# Fitting a minibinder to a PAS domain protein from Dongia

The surface covered by the binder combines helices, strands and loops of the target, a PAS domain-containing protein from Dongia. Leucines, methionines and a proline give it a hydrophobic character, with several arginines and other polar side chains alongside. The binder was an 82-residue miniprotein. All structures and binding outcomes here were computed, and none was measured.

Target sequence: MDDLDEHTSITVPTNGNMAGLGDLSALLSMWQERCDADRLPARASFDPLDMRTFLGRIVMFDVLTDPLRFRFRLVGTDWVKQFGFDPTNTFVEDFPRVQSRSFIQKILTRSVTERVPLMVRRSVIINSEYFRYGMLLLPLASDGQKVDVILIGFDFSNS

Starting binder: MEILDRLKGKRLPLPPDASDEEIIEVLLQYFRWFADDPSMLRPRVRKEGDHLIVTFPDAPDEEIRFRIIRDDDELYLELEEQ

Predicted starting complex, target first:
Amino acid sequence: MDDLDEHTSITVPTNGNMAGLGDLSALLSMWQERCDADRLPARASFDPLDMRTFLGRIVMFDVLTDPLRFRFRLVGTDWVKQFGFDPTNTFVEDFPRVQSRSFIQKILTRSVTERVPLMVRRSVIINSEYFRYGMLLLPLASDGQKVDVILIGFDFSNS
Amino acid sequence: MEILDRLKGKRLPLPPDASDEEIIEVLLQYFRWFADDPSMLRPRVRKEGDHLIVTFPDAPDEEIRFRIIRDDDELYLELEEQ
């Protein structure tokens, strides 16, 4: 069953403009606290226990290079319940829903190149039903510079 | 494995009202979060009494065991030495 992309908006949230993040603003703050000048936080600087309220709504991607590829590292159980399958340890190019595959590749690439938080509000049609969700994408870098993981918090509370 | 080094001789505190499902999710996410290698991205966690057992599909007989400790208003996991 293919999907249809209905609406998508993308913004760059800042400390001075967290409008539209809802409870994801706490996740953004945690990421910002671990930044140092223009150095991105490492995955290891986070403790999953500090993210307990987000645990089921977290998705993480490994970023591989030469060529650029994205692999699902971690998929929270609420995501699995919402989307109906667990893509952990699979690559985005093998994602079964065509419109979402294209969007995911584009937004993850943008996260890697821009190295800033991205807030996405998206509405898709799956099995003739509307899904509306938010995604806060947070780039991580073990060396502070080269993005090697993208941490994503989802908001399923209907925008 | 990095998570074992992080937890050796230590307690992993959890919210005292966490359900079994929530405890399993936390442990699953800890292993995936700190995985050094793609083969470690698919841990399986099961509960056996007051233990959580972590295995990987490639080595299902190599169990990593955690004890679940419930003390009044505390809940935590302890890695069992093997």

In the starting model, the binder's second helix lay across target Pro48, Leu49, Leu55 and Leu74, with binder Trp33 packed among target Arg43, Phe46, Pro48, Met51, Met60 and Leu151. The following binder loop reached target Arg71, Arg73 and Asn89. Each round edited the running best, initially this design.

## Round 1: Glu62Phe

Given Glu62Phe, the variant was expected to roughly equal the running best in binding. Neither the glutamate nor the phenylalanine at this binder loop position made steady contact with the target, so the aromatic ring apparently had nothing to pack against. The edit was not kept.

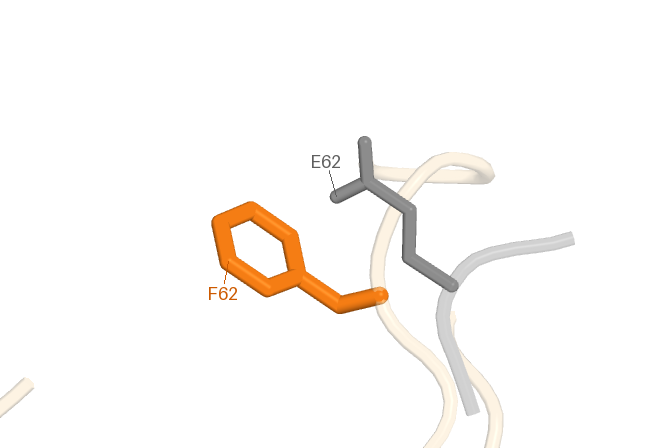
The Glu62Phe site, with no target residue near enough to draw; close-ups show the old side chain in gray, the new one in orange and target residues in blue. In every panel, a dashed line is a polar contact in that particular model; only those that persist from model to model count as bonds in the text.

## Round 2: Ala18Val

Ala18Val registered as making little difference to predicted affinity. This loop residue, just before the binder's second helix, had no steady target contact in either form. Elsewhere, binder Gln29 lost its hold on target Leu55 and binder Arg42 gained a hydrogen bond to the backbone of target Thr88, with no evident net benefit. Alanine stayed.

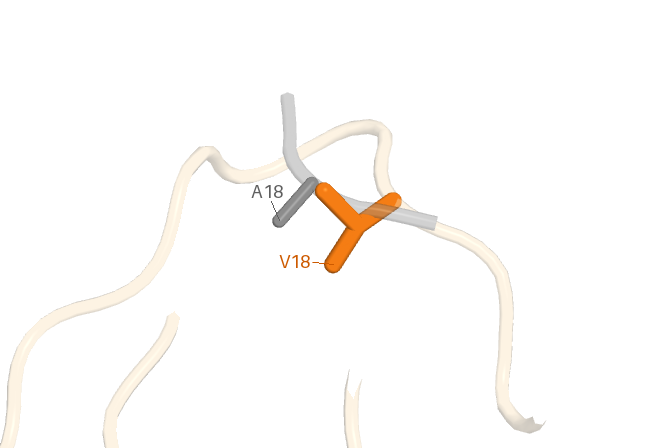
The Ala18Val site, with no target residue close enough to show.

## Round 3: Glu21Ala

Relative to the running best, Glu21Ala gave an essentially equivalent binder in the prediction. The glutamate, early in the binder's second helix, had no steady partner on the target, and neither did the alanine. Its charge seemed dispensable, but removing it brought no advantage, and the starting design stood.

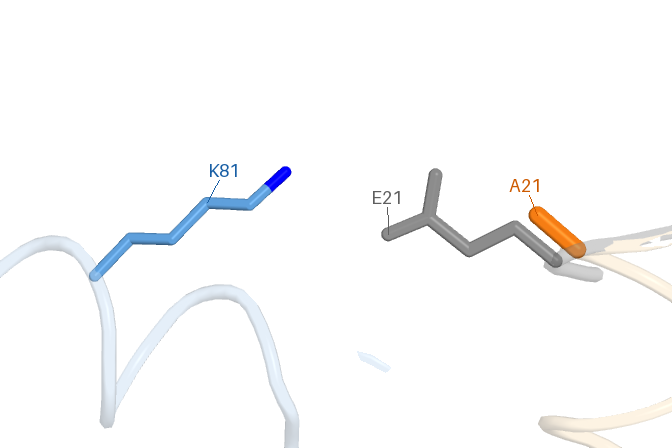
Glu21Ala, shown with target Lys81.

## Round 4: Glu2Asp, Leu14Lys, Glu25Arg and Leu41Gln

Introducing Glu2Asp, Leu14Lys, Glu25Arg and Leu41Gln lowered predicted binding. In the binder's loop, Leu41 had packed against target Arg73 and Asn89, whereas glutamine made no steady contact. Binder positions 2 and 14 lost glancing contacts with target Ala44 and Leu49, respectively, while Arg25 still packed on target Thr77. Binder Trp33 also lost a hydrogen bond to the backbone of target Arg43.

Losing the leucine's packing was a plausible cause, but the four edits could not be separated. All were discarded.

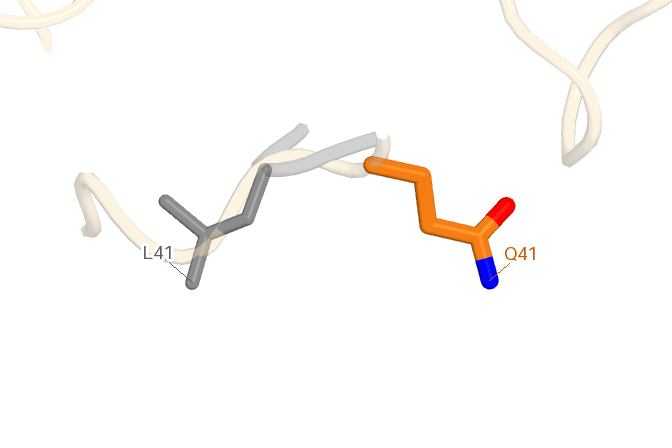
Leu41Gln, with the old binder laid onto the new pose and no target residue near enough to draw.

## Round 5: Arg32Gln

With Arg32Gln, the modelled binder appeared to bind more tightly. Glutamine at this second-helix position preserved the backbone hydrogen bond to target Arg73 and the packing on target Leu74, giving up only the contact with target Thr88. Elsewhere, binder Glu25 gained a hydrogen bond to the backbone of target Thr77, and binder Trp33 lost its backbone bond to target Arg73.

Those contacts did not clearly explain the gain. Possibly a neutral side chain sat more comfortably than a positive one beside the target's arginine. This variant became the running best.

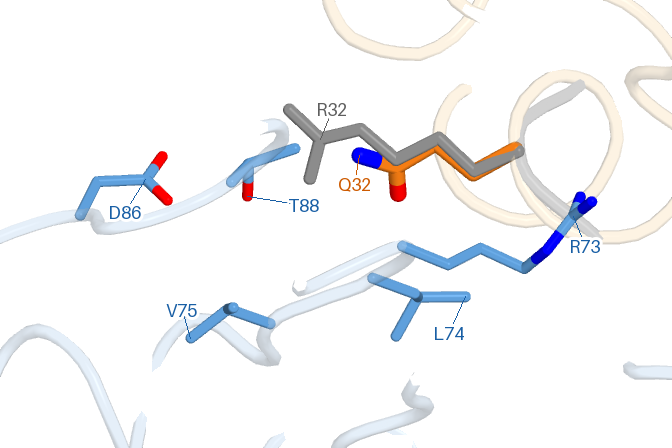
Arg32Gln among target Arg73, Leu74, Val75, Asp86 and Thr88.

## Round 6: Gln29Val

As for Gln29Val, predicted binding improved. The glutamine, about a helical turn before binder position 32, had packed on target Leu55 and Leu74 and hydrogen-bonded to the Leu55 backbone. Valine gave up that bond, kept both leucine contacts and added target Pro48. Binder Trp33 regained its backbone bond to target Arg73, although binder Glu25 lost its contacts with target Thr77.

Burying an amide costs it its interactions with water, so a compact hydrocarbon probably suited this greasy patch better. Val29 was carried forward with Gln32.

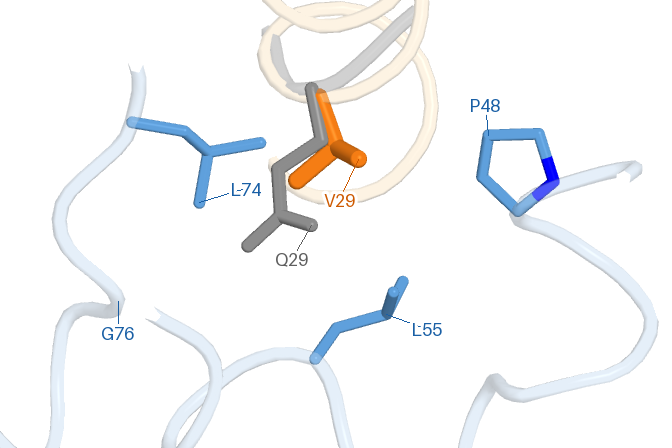
Gln29Val beside target Pro48, Leu55, Leu74 and Gly76.

## Round 7: Asp5Glu, Val26Leu, Phe31Ile and Ala35Thr

Given Asp5Glu, Val26Leu, Phe31Ile and Ala35Thr, the variant was expected to surpass the running best. The edited binder residues behaved much like their predecessors. Leu26 packed on target Leu49, Thr35 kept the backbone hydrogen bond to target Arg73, and helical positions 5 and 31 made no steady target contact.

The differences lay elsewhere. Binder Asp17 and Asp36 formed salt bridges with target Arg52 and Arg43, respectively, and binder Asp58 hydrogen-bonded to target Asn89, while binder Tyr30 lost its contacts with target Asp47, Pro48 and Leu49. A small resettling may have improved charge pairing, but no single edit could be credited. All four joined the running best.

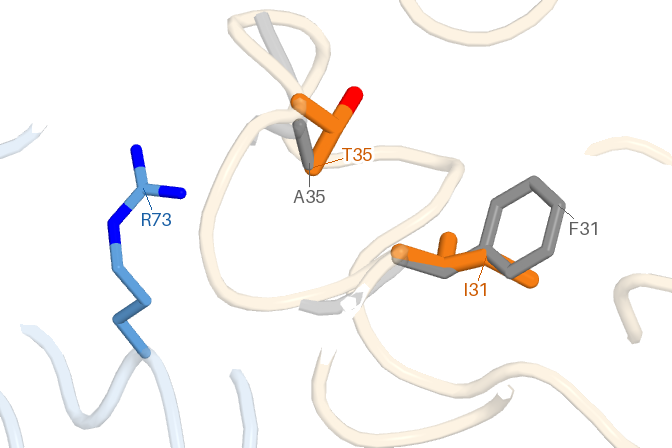
Ala35Thr and Phe31Ile, shown with target Arg73.

## Round 8: Pro15Asn, Leu26Met, Leu41Gly and Arg42Gly

Pro15Asn, Leu26Met, Leu41Gly and Arg42Gly together signalled a large loss of predicted affinity. Binder Leu41 and Arg42 had between them covered target Arg73, Thr88 and Asn89, but the glycines only grazed Asn89. Binder Asn15 lacked the proline's packing on target Arg52, and Met26 met target Leu55 instead of Leu49. The salt bridges from binder Asp17 and Glu22 to target Arg52 also disappeared.

Adjacent glycines remove packing surface and can loosen a loop, though the disruption around target Arg52 may have mattered too. The set was dropped.

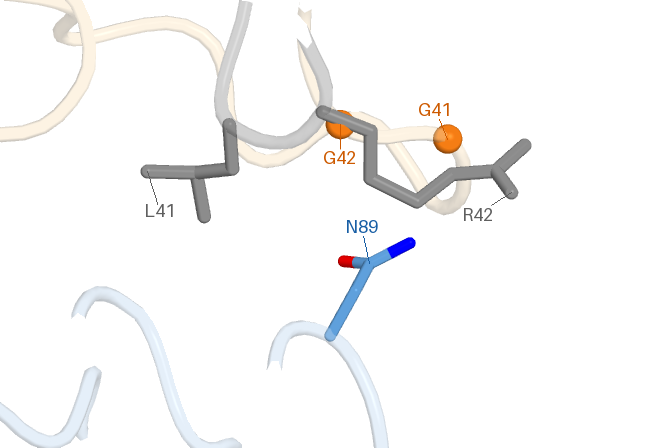
Leu41Gly and Arg42Gly near target Asn89, with the old binder laid onto the new pose.

## Round 9: Glu78Ile

Compared with the running best, Glu78Ile made for a similar binder in the model. The position lay on the binder's fourth strand, where neither side chain steadily touched the target. The added hydrophobic surface found no partner there, and the edit was not retained.

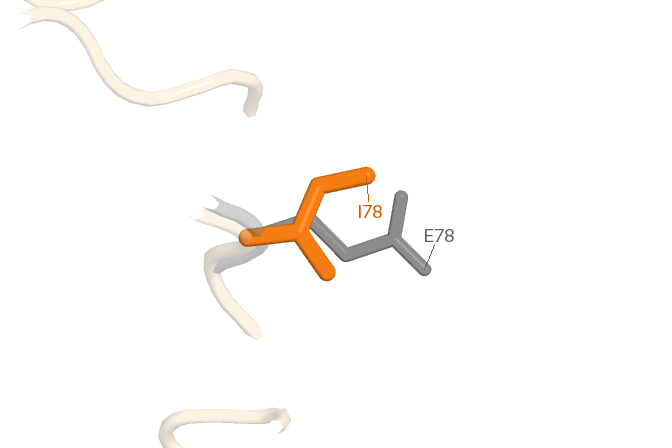
The Glu78Ile site, with no target residue within drawing range.

## Round 10: Phe34Asn

Introducing Phe34Asn left predicted binding largely intact. At the end of the binder's second helix, Phe34 had packed on target Pro48 and made a backbone hydrogen bond to target Arg43. Asparagine merely brushed target Arg43 and Arg73. The ring's contact was evidently worth less than the structure suggested, but without a gain, phenylalanine stayed.

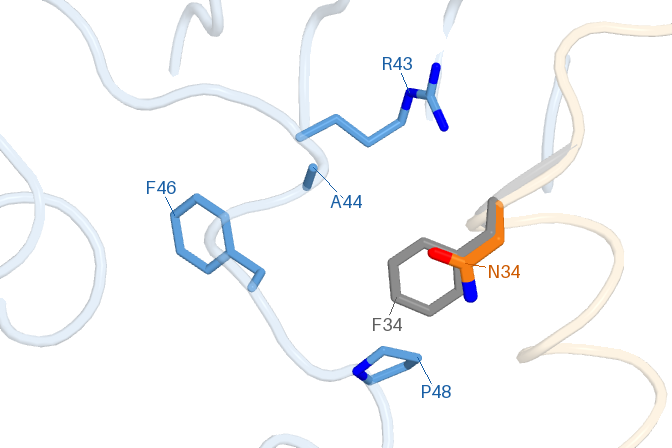
Phe34Asn beside target Arg43, Ala44, Phe46 and Pro48.

## Round 11: Leu14Tyr, Asp17Glu, Leu26Ile and Phe34Glu

With Leu14Tyr, Asp17Glu, Leu26Ile and Phe34Glu, the binder appeared in the prediction to bind less tightly. Binder Tyr14 and Glu17 made no steady target contact, and the salt bridges from binder positions 17 and 22 to target Arg52 were lost. Binder Ile26 packed on target Arg52 and Leu55 instead of Leu49, while Glu34 only skimmed target Arg43 and Pro48. Binder Val29 also slipped off target Pro48.

Since asparagine had been tolerated at binder position 34, losing the ring alone was an unlikely explanation. The cause remained unresolved, and none of the edits was kept.

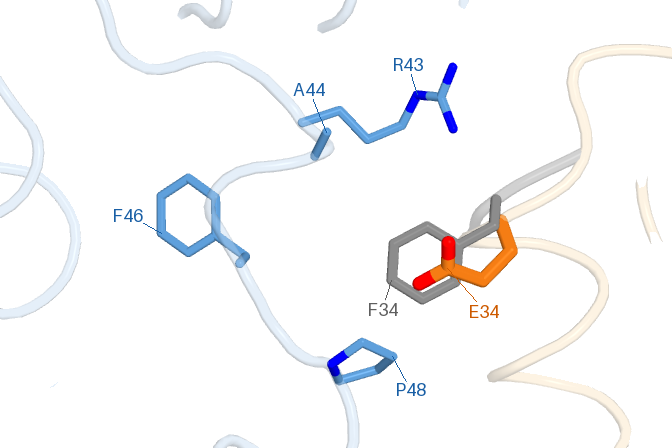
Phe34Glu with target Arg43, Ala44, Phe46 and Pro48.

## Round 12: Ala18Val

As for Ala18Val, now tried on the updated running best, predicted binding was essentially unaffected. Alanine and valine in this binder loop both just grazed target Arg52, so the extra methyl groups seemed to add no useful packing. Alanine again stayed.

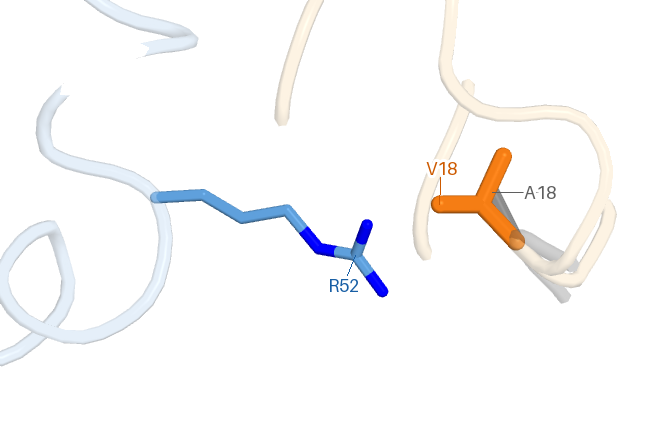
Ala18Val next to target Arg52.

## Round 13: Pro38Leu

Given Pro38Leu, the variant was expected to fall short of the running best. Binder Pro38 had packed on target Arg71 and made a backbone hydrogen bond to target Asn89. Leucine kept the packing but lost the bond, and binder Asp58 lost its own bond to that asparagine. Proline's ring restricts the backbone and may have held this loop in a shape that suited the target. The edit was dropped.

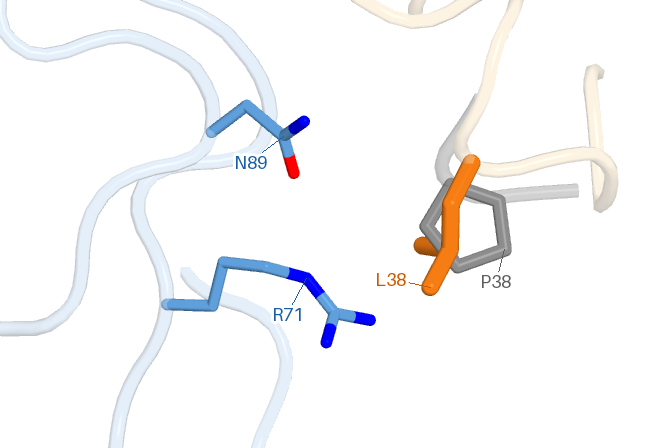
Pro38Leu with target Arg71 and Asn89.

## Round 14: Arg65Val

Arg65Val registered as roughly neutral for predicted affinity. Neither residue at this position on the binder's third strand had a steady target contact. Unlike binder Arg32, this arginine sat off the interface, which may be why removing its charge did little. The running best was unchanged.

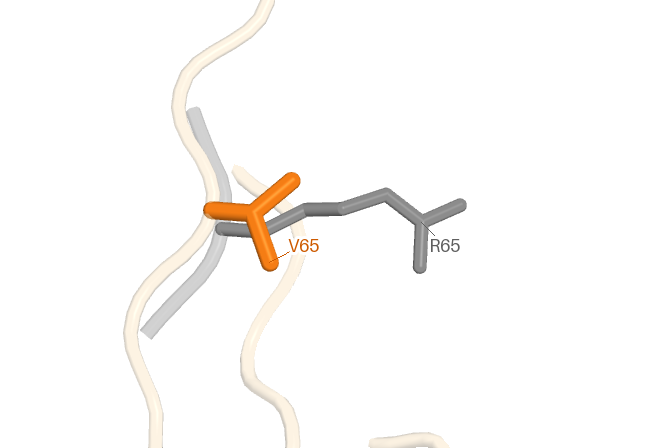
The Arg65Val site, with no target residue close enough to draw.

## Round 15: Leu41Asn

Relative to the running best, Leu41Asn made the design a far poorer binder in the prediction. Binder Leu41 had packed on target Arg73 and Asn89. Asparagine traded that packing for a hydrogen bond to Asn89, and binder Pro38 lost its backbone bond to the same residue.

An arginine offers a hydrocarbon stem and a flat face to pack against, and leucine probably exploited these better than a small amide could. This isolated edit agreed with the predicted losses in the sets containing Leu41Gln and Leu41Gly. Leucine was retained.

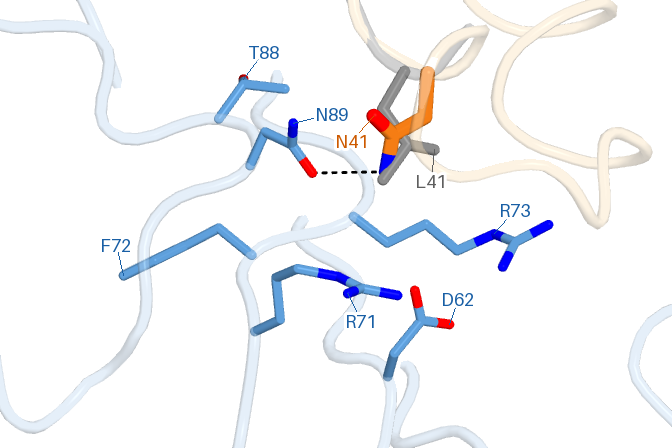
Leu41Asn among target Asp62, Arg71, Phe72, Arg73, Thr88 and Asn89.

## Round 16: Asp17Glu

Introducing Asp17Glu left predicted binding about where it was. Both acids in this binder loop formed a salt bridge with target Arg52, suggesting room for the extra methylene. The same edit was therefore unlikely to have caused the loss in round 11 by itself. Aspartate stayed.

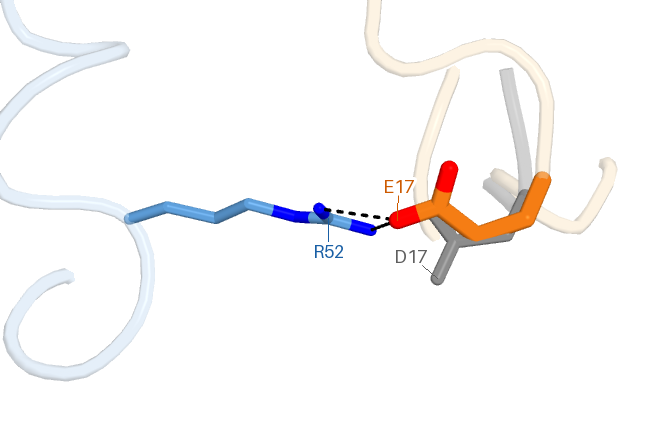
Asp17Glu beside target Arg52.

## What this target wants from a binder

The best design was the one from round 7, carrying Asp5Glu, Val26Leu, Gln29Val, Phe31Ile, Arg32Gln and Ala35Thr. Its modelled interface was confident, and it was predicted to bind far better than the start.

Final binder: MEILERLKGKRLPLPPDASDEEIIELLLVYIQWFTDDPSMLRPRVRKEGDHLIVTFPDAPDEEIRFRIIRDDDELYLELEEQ

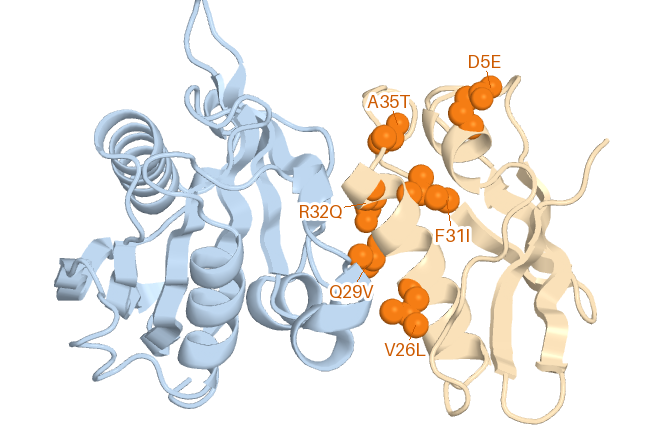
The final complex, with the target in pale blue, the binder in pale orange and side chains that differ from the start as orange spheres.

The predictions favored a helix with a hydrophobic face. At binder position 29, valine suited target Pro48, Leu55 and Leu74 better than glutamine did, and at position 32, neutral glutamine was preferred to arginine near target Arg73. Binder Trp33 packed extensively and Leu26 covered target Leu49, although the tryptophan was never edited and position 26 was never tested alone.

In the following loop, the predictions favored proline at binder position 38 and a hydrophobic leucine at 41, against target Arg71, Arg73 and Asn89. Acids at binder positions 17, 22 and 36 paired with target Arg52 and Arg43 in the best model, with either acid acceptable at 17. Binder position 34 tolerated asparagine, and single edits at 18, 21, 62, 65 and 78 made little predicted difference.

The changes the predictions argued against were replacing binder Pro38 with leucine and, above all, putting a small or polar side chain in place of binder Leu41, even one that offered a new hydrogen bond.